# Designing a minibinder for the bacterial ribonuclease P protein

The target is the protein component of bacterial ribonuclease P.

Target sequence: MVRFTFPPSCRIRNRSEYDRVFAAGKSRHTANFRVVIAPAEGDSSRLGLVVSRKVGKAHTRNRVKRLTREWFRLNRHSFISAMDLVVVAKPGAAKLSFNELTLELETVIERWRRDSQSHS

Starting binder: QQKSWEDFEREFDGDDGLEMFRSMKREMRAWARENGLDPDNALAVARAGAEEYPRFRFMHEVMIDLANQ

Here is the predicted structure of the unmutated complex.
């Protein structure tokens, strides 16, 4: 049984890590998120989260972070190739259920995958 | 309404991205001074560098998202 973990090594933390994603990646957006996606430099996918105060009070922002990390934790082993993600939540993200968030982010990943293959 | 760097920075108080934002603010202000731009006009600085630097483009996009709330 695969353990669905989110270890510290899967977090994008310092400025140089973010800069590499911005340089290698492309920005995409949905109704509730802006996502920069780049191929990972290592064997494991990584996640950076940005959740502004426009999303809501601290507990609301923490909920959005928790749901996004949960989505990543459950799905990071299912990506076709390892990727680095910077996810920026827009204010509307506050209203999303886990399933709605999952669907929206999965749409972004699928679109990126199609665009990054030779047929695009 | 024109938002300052401090207005944008306050949007990330308590967020994990705050240190990344502060580091970018420092770099982008220095870049603006070196290029004859007003370092205090956050949106204009991000826009001016966006064509050349992906990190400026990211910041510009985020600033626009925040401004359009």
């Amino acid at each position: 049984m695969v353990r669905f973990t989110f270890p510290p090594s899967c977090r994008i933390r310092n400025r140089s890590e973010y800069d590499r994603v911005f340089a290698a990646g492309k920005s995409r957006h949905t109704a509730n998120f802006r996502v920069v996606i780049a191929p990972a430099e290592g064997d494991s996918s990584r996640l950076g989260l940005v959740v502004s105060r426009k999303v809501g009070k601290a507990h609301t922002r923490n909920r959005v972070k928790r749901l996004t990390r949960e989505w990543f934790r459950l799905n990071r082993h299912s990506f076709i190739s390892a990727m680095d993600l910077v996810v920026v939540a827009k204010p509307g993200a506050a209203k999303l259920s886990f399933n709605e968030l999952t669907l929206e982010l999965e749409t972004v990943i699928e679109r990126w995958r199609r665009d990054s293959q030779s047929h695009s | 309404q024109q938002k300052s760097w401090e207005d944008f920075e306050r949007e990330f108080d308590g967020d994990d991205g705050l240190e990344m934002f502060r580091s970018m603010k420092r770099e982008m202000r220095a870049w603006a001074r070196e290029n004859g731009l007003d370092p205090d006009n956050a949106l204009a600085v991000a826009r001016a560098g966006a064509e050349e630097y992906p990190r400026f483009r990211f910041m510009h996009e985020v600033m626009i998202d925040l401004a359009n709330q």

All structures and binding effects here are computed estimates, and none has been tested in the lab.

## Helix 4, helix 2 and the loop after helix 1

The first mutant is F58->Y, in helix 4 of the binder, where the phenylalanine rests against the target's F22, V36, V86 and V88. The change is predicted to weaken binding greatly, and the model finds no reliable placement for the binder. Tyrosine adds only a hydroxyl, but burying that polar group among greasy side chains is probably costly.

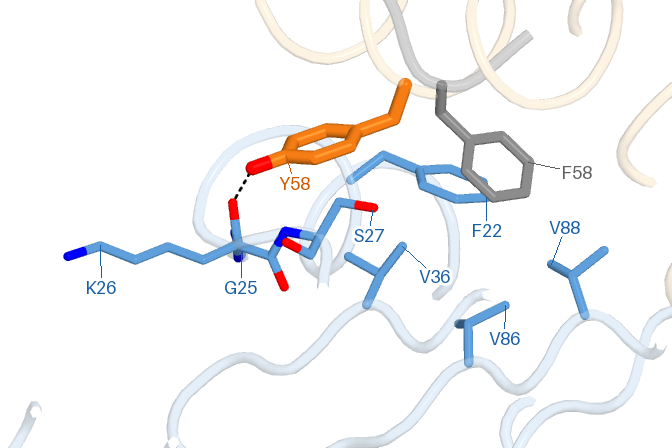
F58->Y, with the old side chain in gray, the new one in orange, and target residues including F22, V36, V86 and V88 in blue. Only one of the repeated predictions is pictured each time, with dashes for its possible hydrogen bonds; the text follows the consensus of the predictions, so the two can differ.

Next comes F12->E/S23->A/E27->Y. The binder's loop residue F12 lies against target V50 and S52, while in helix 2, S23 hydrogen-bonds to target R15 and E27 forms a salt bridge with it. This mutant is far less likely to bind, by the model. No trustworthy complex emerges, and the cause could be the lost ring, the lost partners for the arginine, or both.

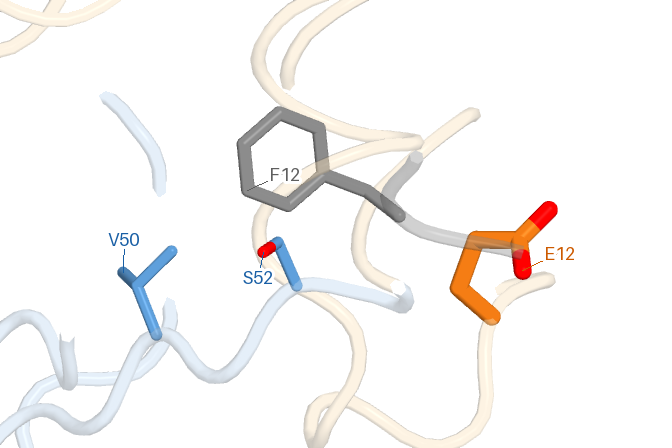
F12->E, overlaid on the earlier pose beside target V50 and S52.

R10->D/D13->Q/F58->W enlarges the ring on the target's hydrophobic patch and alters two peripheral residues: R10 in helix 1 grazes target R53, and D13 in the loop grazes target R53 and R61. The result is far inferior by the score, with no dependable pose. Tryptophan may be too bulky, though the altered charges could also matter.

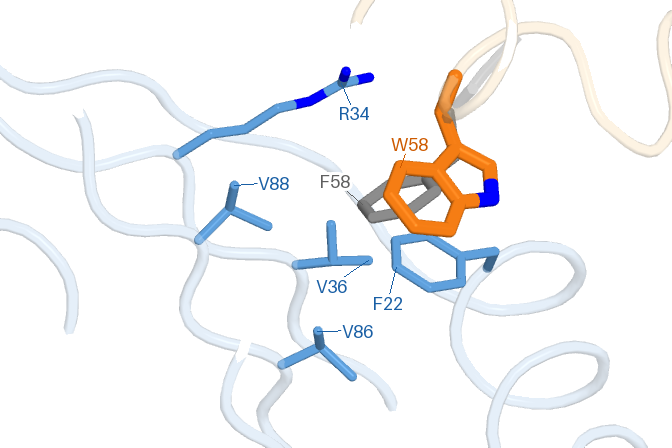
F58->W among target F22, R34, V36, V86 and V88.

F58->M swaps the same ring for a flexible hydrophobic chain. The mutant is predicted to bind more weakly. Methionine keeps target F22 and V36 but loses V86 and V88, and binder D15 gives up a hydrogen bond to the backbone of target V51. A floppier side chain may anchor the helix less well.

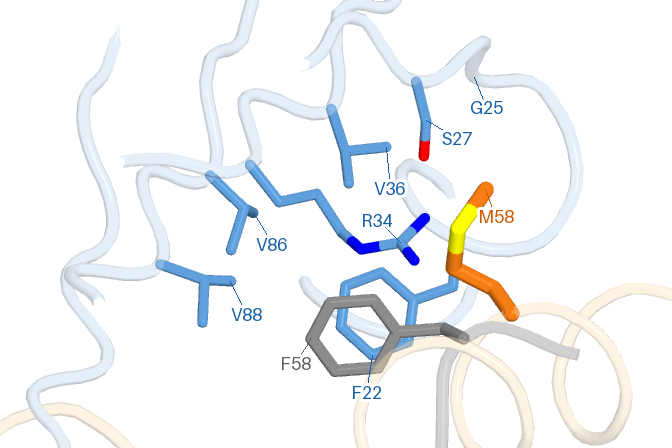
F58->M with target F22, V36, V86 and V88.

In S23->E/E61->L/Q69->E, the binder gives up the serine bonded to target R15, a helix 4 glutamate that hydrogen-bonds to target S27 and pairs with R34, and a terminal glutamine that skims target K54. Predicted binding weakens sharply, and the binder's position becomes uncertain. Leucine cannot replace the glutamate's polar bonds, which is one plausible contributor.

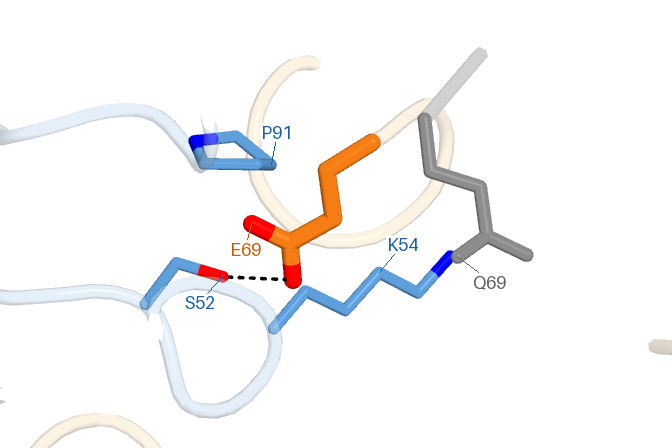
Q69->E near target S52, K54 and P91.

M24->W changes a helix 2 methionine that nestles against target R15 and F22. By the model, binding becomes much less likely. There is no reliable structure to inspect, but a rigid indole may not fit where a methionine can bend.

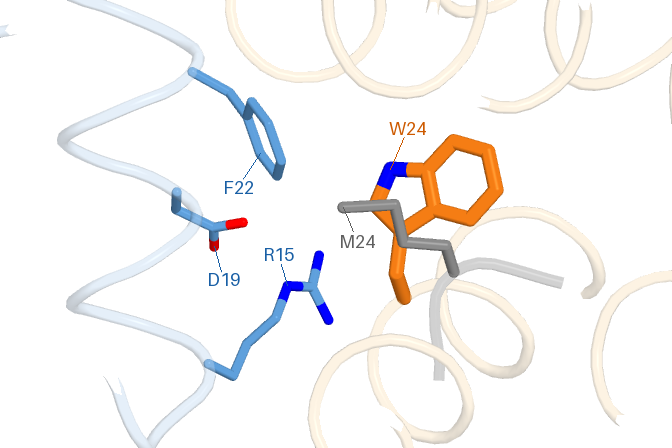
M24->W beside target R15, D19 and F22.

## The target surface around V50

F12->S takes the loop's aromatic ring away from target V50 and S52, this time as a single change. It is predicted to weaken binding. Serine only brushes target V50 and V51, while binder D15 loses its hold on those residues and binder D16 loses a salt bridge to target R69. The ring seems to help seat this whole stretch.

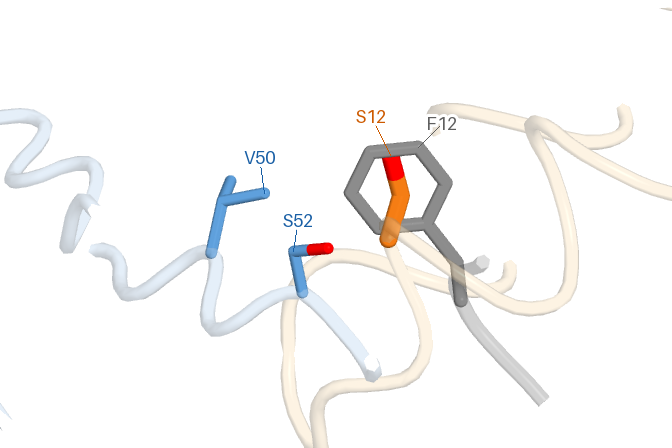
F12->S next to target V50 and S52.

D15->R reverses a charge at the start of helix 2, where the aspartate touches target V50, hydrogen-bonds to the V51 backbone and pairs with K65. The mutant is far inferior by the score and cannot be docked with confidence. The new arginine probably repels the lysine that aspartate attracted.

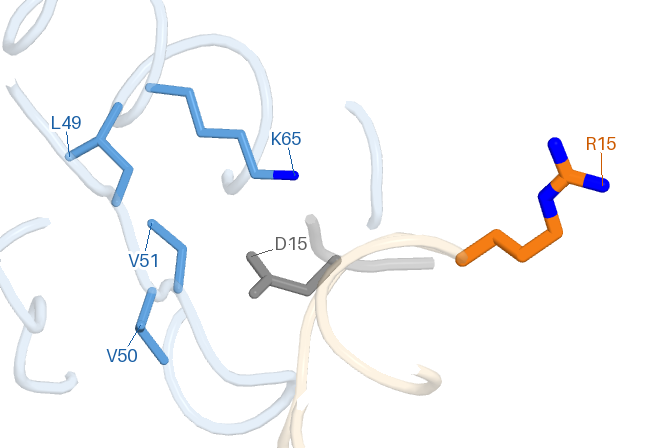
D15->R, overlaid on the earlier pose with target L49, V50, V51 and K65.

## The target surface around F22 and Y18

F58->V puts a small, branched side chain in place of the ring that contacts target F22, V36, V86 and V88. This mutant is predicted to bind more tightly and replaces the starting sequence as the working design. Valine touches target F22, G25 and V36, and binder R55 now meets F22 too. Like methionine, valine loses V86 and V88, so reach alone cannot explain the outcomes; its compact, less flexible shape may help.

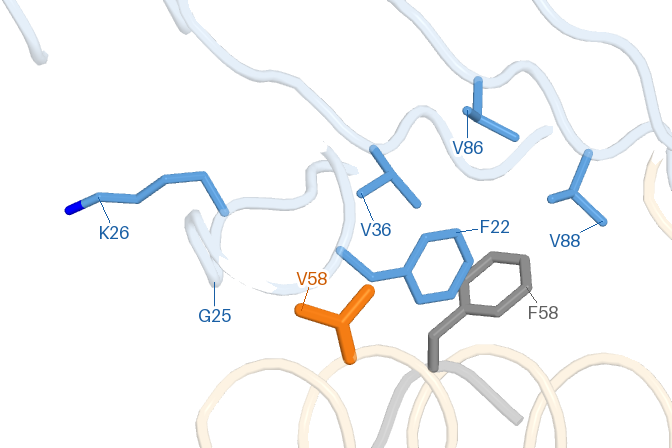
F58->V with target F22, G25, V36, V86 and V88.

R10->D/G17->R/E19->D alters one residue in helix 1 and two in helix 2, which make only glancing contact with target R53, Y18 and R15, respectively. The combination is predicted to weaken binding severely, leaving no convincing pose. Such light contacts do not explain the loss, although arginine may lack room where glycine sat.

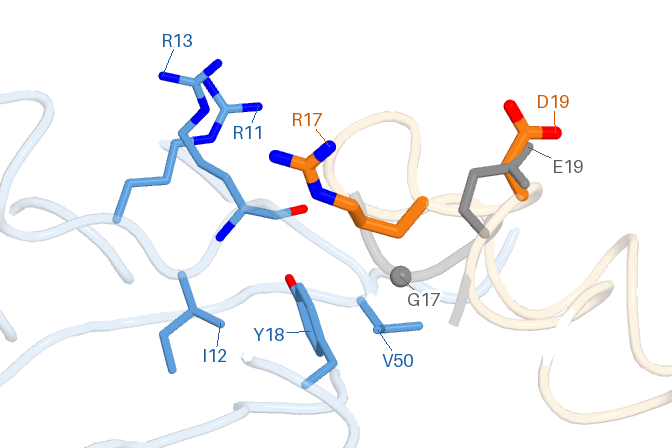
G17->R/E19->D, overlaid on the earlier pose near target I12, R13, Y18 and V50.

M20->Q replaces a helix 2 methionine lying against target Y18 and F22. The mutant is much less likely to bind, by the model, and its placement is unresolved. Glutamine is similar in length, so the likely problem is a polar amide facing two aromatic rings.

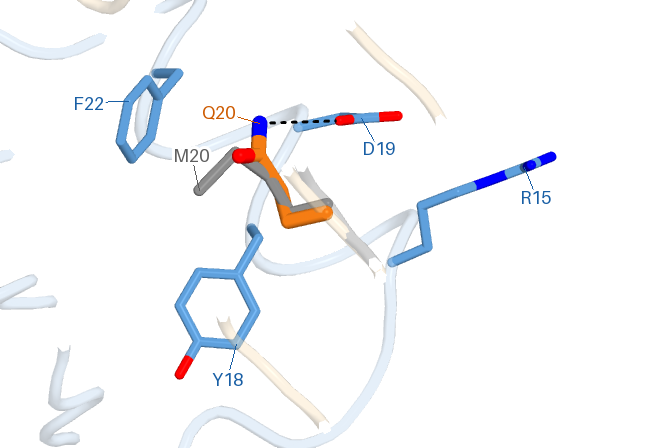
M20->Q beside target R15, Y18, D19 and F22.

## The loop and the end of helix 1

G14->D adds an acid at a loop position that scarcely reaches target K65. The change is predicted to strengthen binding, and it joins V58 in the working design. The aspartate has no stable partner, but binder F12 gains contact with target V51 and S52, and binder E11 regains a backbone-to-backbone hydrogen bond with target R53. A less flexible loop, or more negative charge near a basic surface, could be responsible.

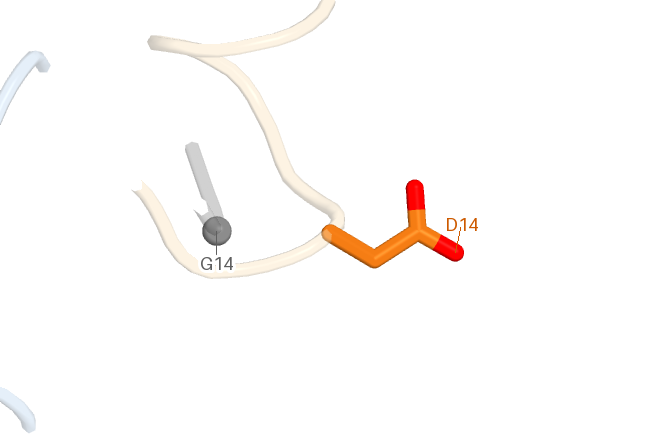
G14->D, with no target residue close enough to be drawn.

R10->M makes a hydrophobic residue of the helix 1 arginine that grazes target R53. By the score, it is inferior to the working design. Methionine settles against target V50 and the binder shifts: its E11 trades the backbone bond with target R53 for one with V51, and its F12 leaves V51 and S52. Even with new salt bridges from E11 to target R61 and K65, this arrangement appears to fit less well.

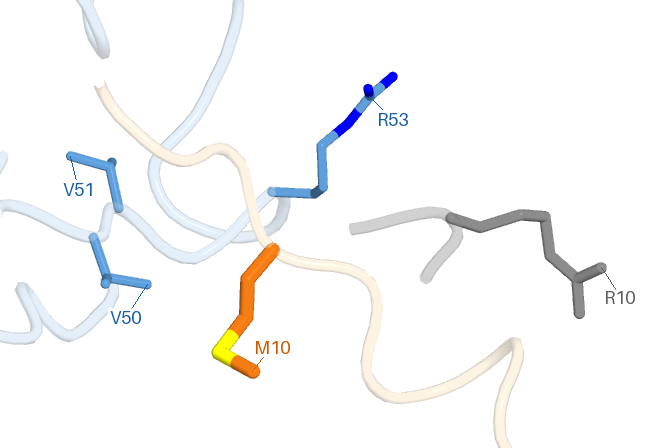
R10->M near target V50, V51 and R53, with the old binder overlaid on the new pose.

## Helix 4 and the binder's charged residues

D15->E/V58->F/E61->D spans both ends of the interface. In the working design, D15 pairs with target K65, V58 touches target F22 and V36, and E61 hydrogen-bonds to target S27 while leaning on R34. The mutant is predicted to bind more tightly, and all three changes are kept.

The restored F58 contacts target F22, R34, V35, V36 and V88, and D61 forms a salt bridge with R34. Binder E15 has no lasting contact, but binder D14 takes over target K65, and binder E19 pairs with target R15. Since valine beat phenylalanine earlier, the preference at position 58 may depend on its neighbors, though no single change can be credited here.

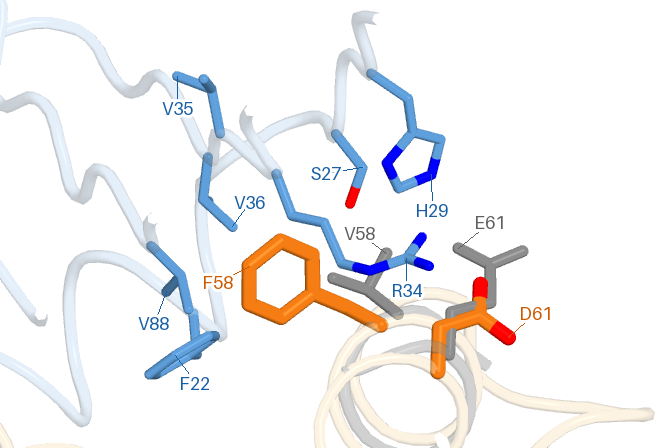
V58->F/E61->D near target F22, S27, R34, V36 and V88, with the old binder overlaid on the new pose.

V62->D changes a helix 4 valine that sits against target V88. Binding is predicted to be far weaker, and no credible complex forms. A carboxylate probably pays heavily for shedding water beside a nonpolar side chain.

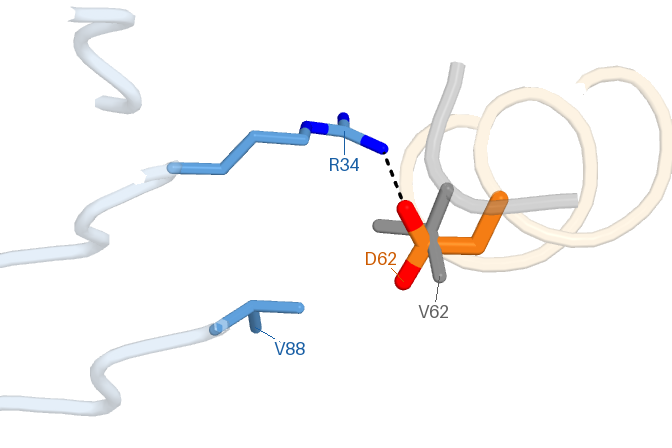
V62->D beside target R34 and V88.

F58->D puts an acid in place of the ring that now spans the patch from target F22 to V88. The mutant is far inferior by the score and has no settled pose. Lost hydrophobic packing and a buried charge are both likely costs.

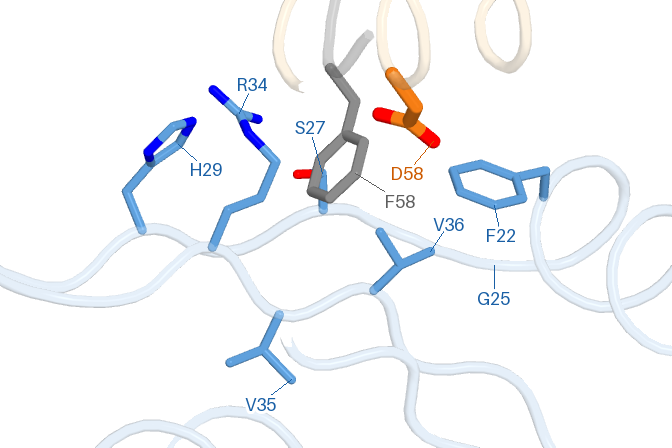
F58->D among target F22, R34, V35 and V36.

F58->E tries a longer acid on the same patch. It too is far less likely to bind, by the model, which again cannot place it reliably. The extra reach apparently does not make a charge acceptable here, even with target R34 nearby.

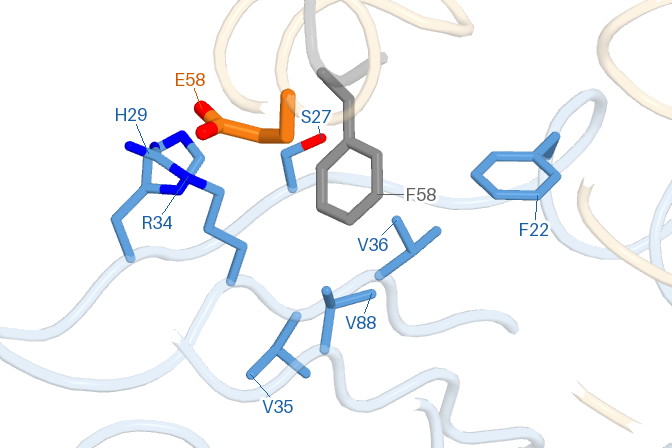
F58->E, overlaid on the earlier pose with target F22, R34, V36 and V88.

D14->G/N41->D/R55->Q changes the loop aspartate paired with target K65, a loop asparagine with no regular target contact, and a helix 4 arginine resting on target F22. Together they are predicted to weaken binding greatly. The binder shifts, G14 and Q55 make only faint contact, and binder D13 loses its salt bridges to target R61 and K65. Weaker attraction at the loop and reduced packing on F22 may both contribute.

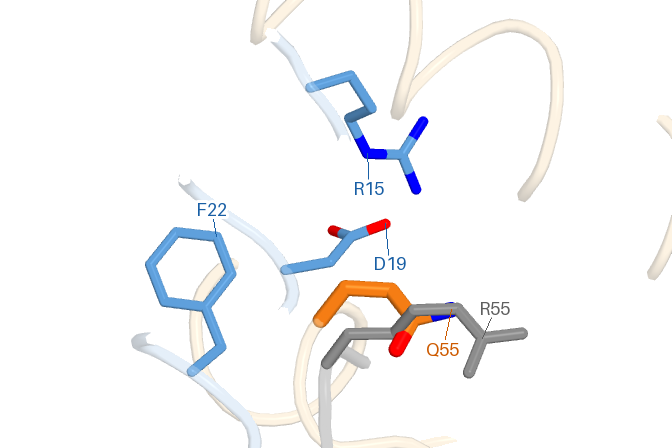
R55->Q near target R15, D19 and F22, with the old binder overlaid on the new pose.

## The whole interface

The best design carries G14->D/D15->E/E61->D, with position 58 back at its original phenylalanine. It is predicted to bind far more tightly than the starting binder.

Final binder: QQKSWEDFEREFDDEDGLEMFRSMKREMRAWARENGLDPDNALAVARAGAEEYPRFRFMHDVMIDLANQ

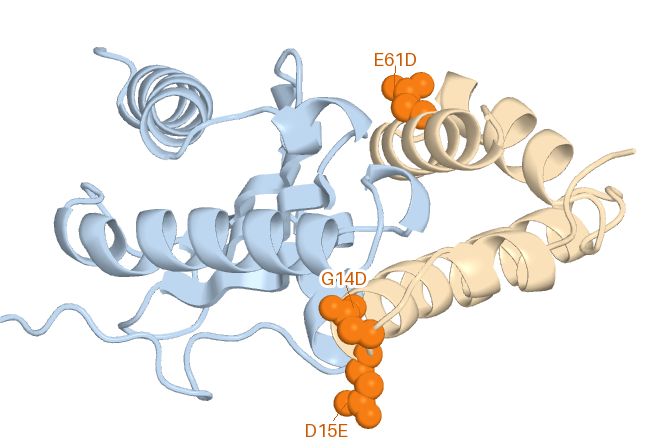
The final complex, with the target in pale blue, the binder in pale orange, and side chains that differ from the start as orange spheres.

The predictions favor a hydrophobic center with acidic residues around it. Binder position 58, facing target F22 and V36, does best with phenylalanine or valine, depending on context. Methionine is poorer there, and tyrosine and the acids are far poorer, as is the one combination containing tryptophan. The binder's M20, M24 and V62 extend the nonpolar surface over target Y18, F22 and V88, and its F12 seats the loop on target V50 and S52.

At the edges, the favored design pairs binder D13 and D14 with the target's R61 and K65 region, binder E19 with target R15, and binder D61 and D65 with target R34. Binder S23 and the backbone of E11 add hydrogen bonds. The predictions argue against polar or charged side chains at the hydrophobic positions, a bulky ring at position 24, and a positive charge facing target K65.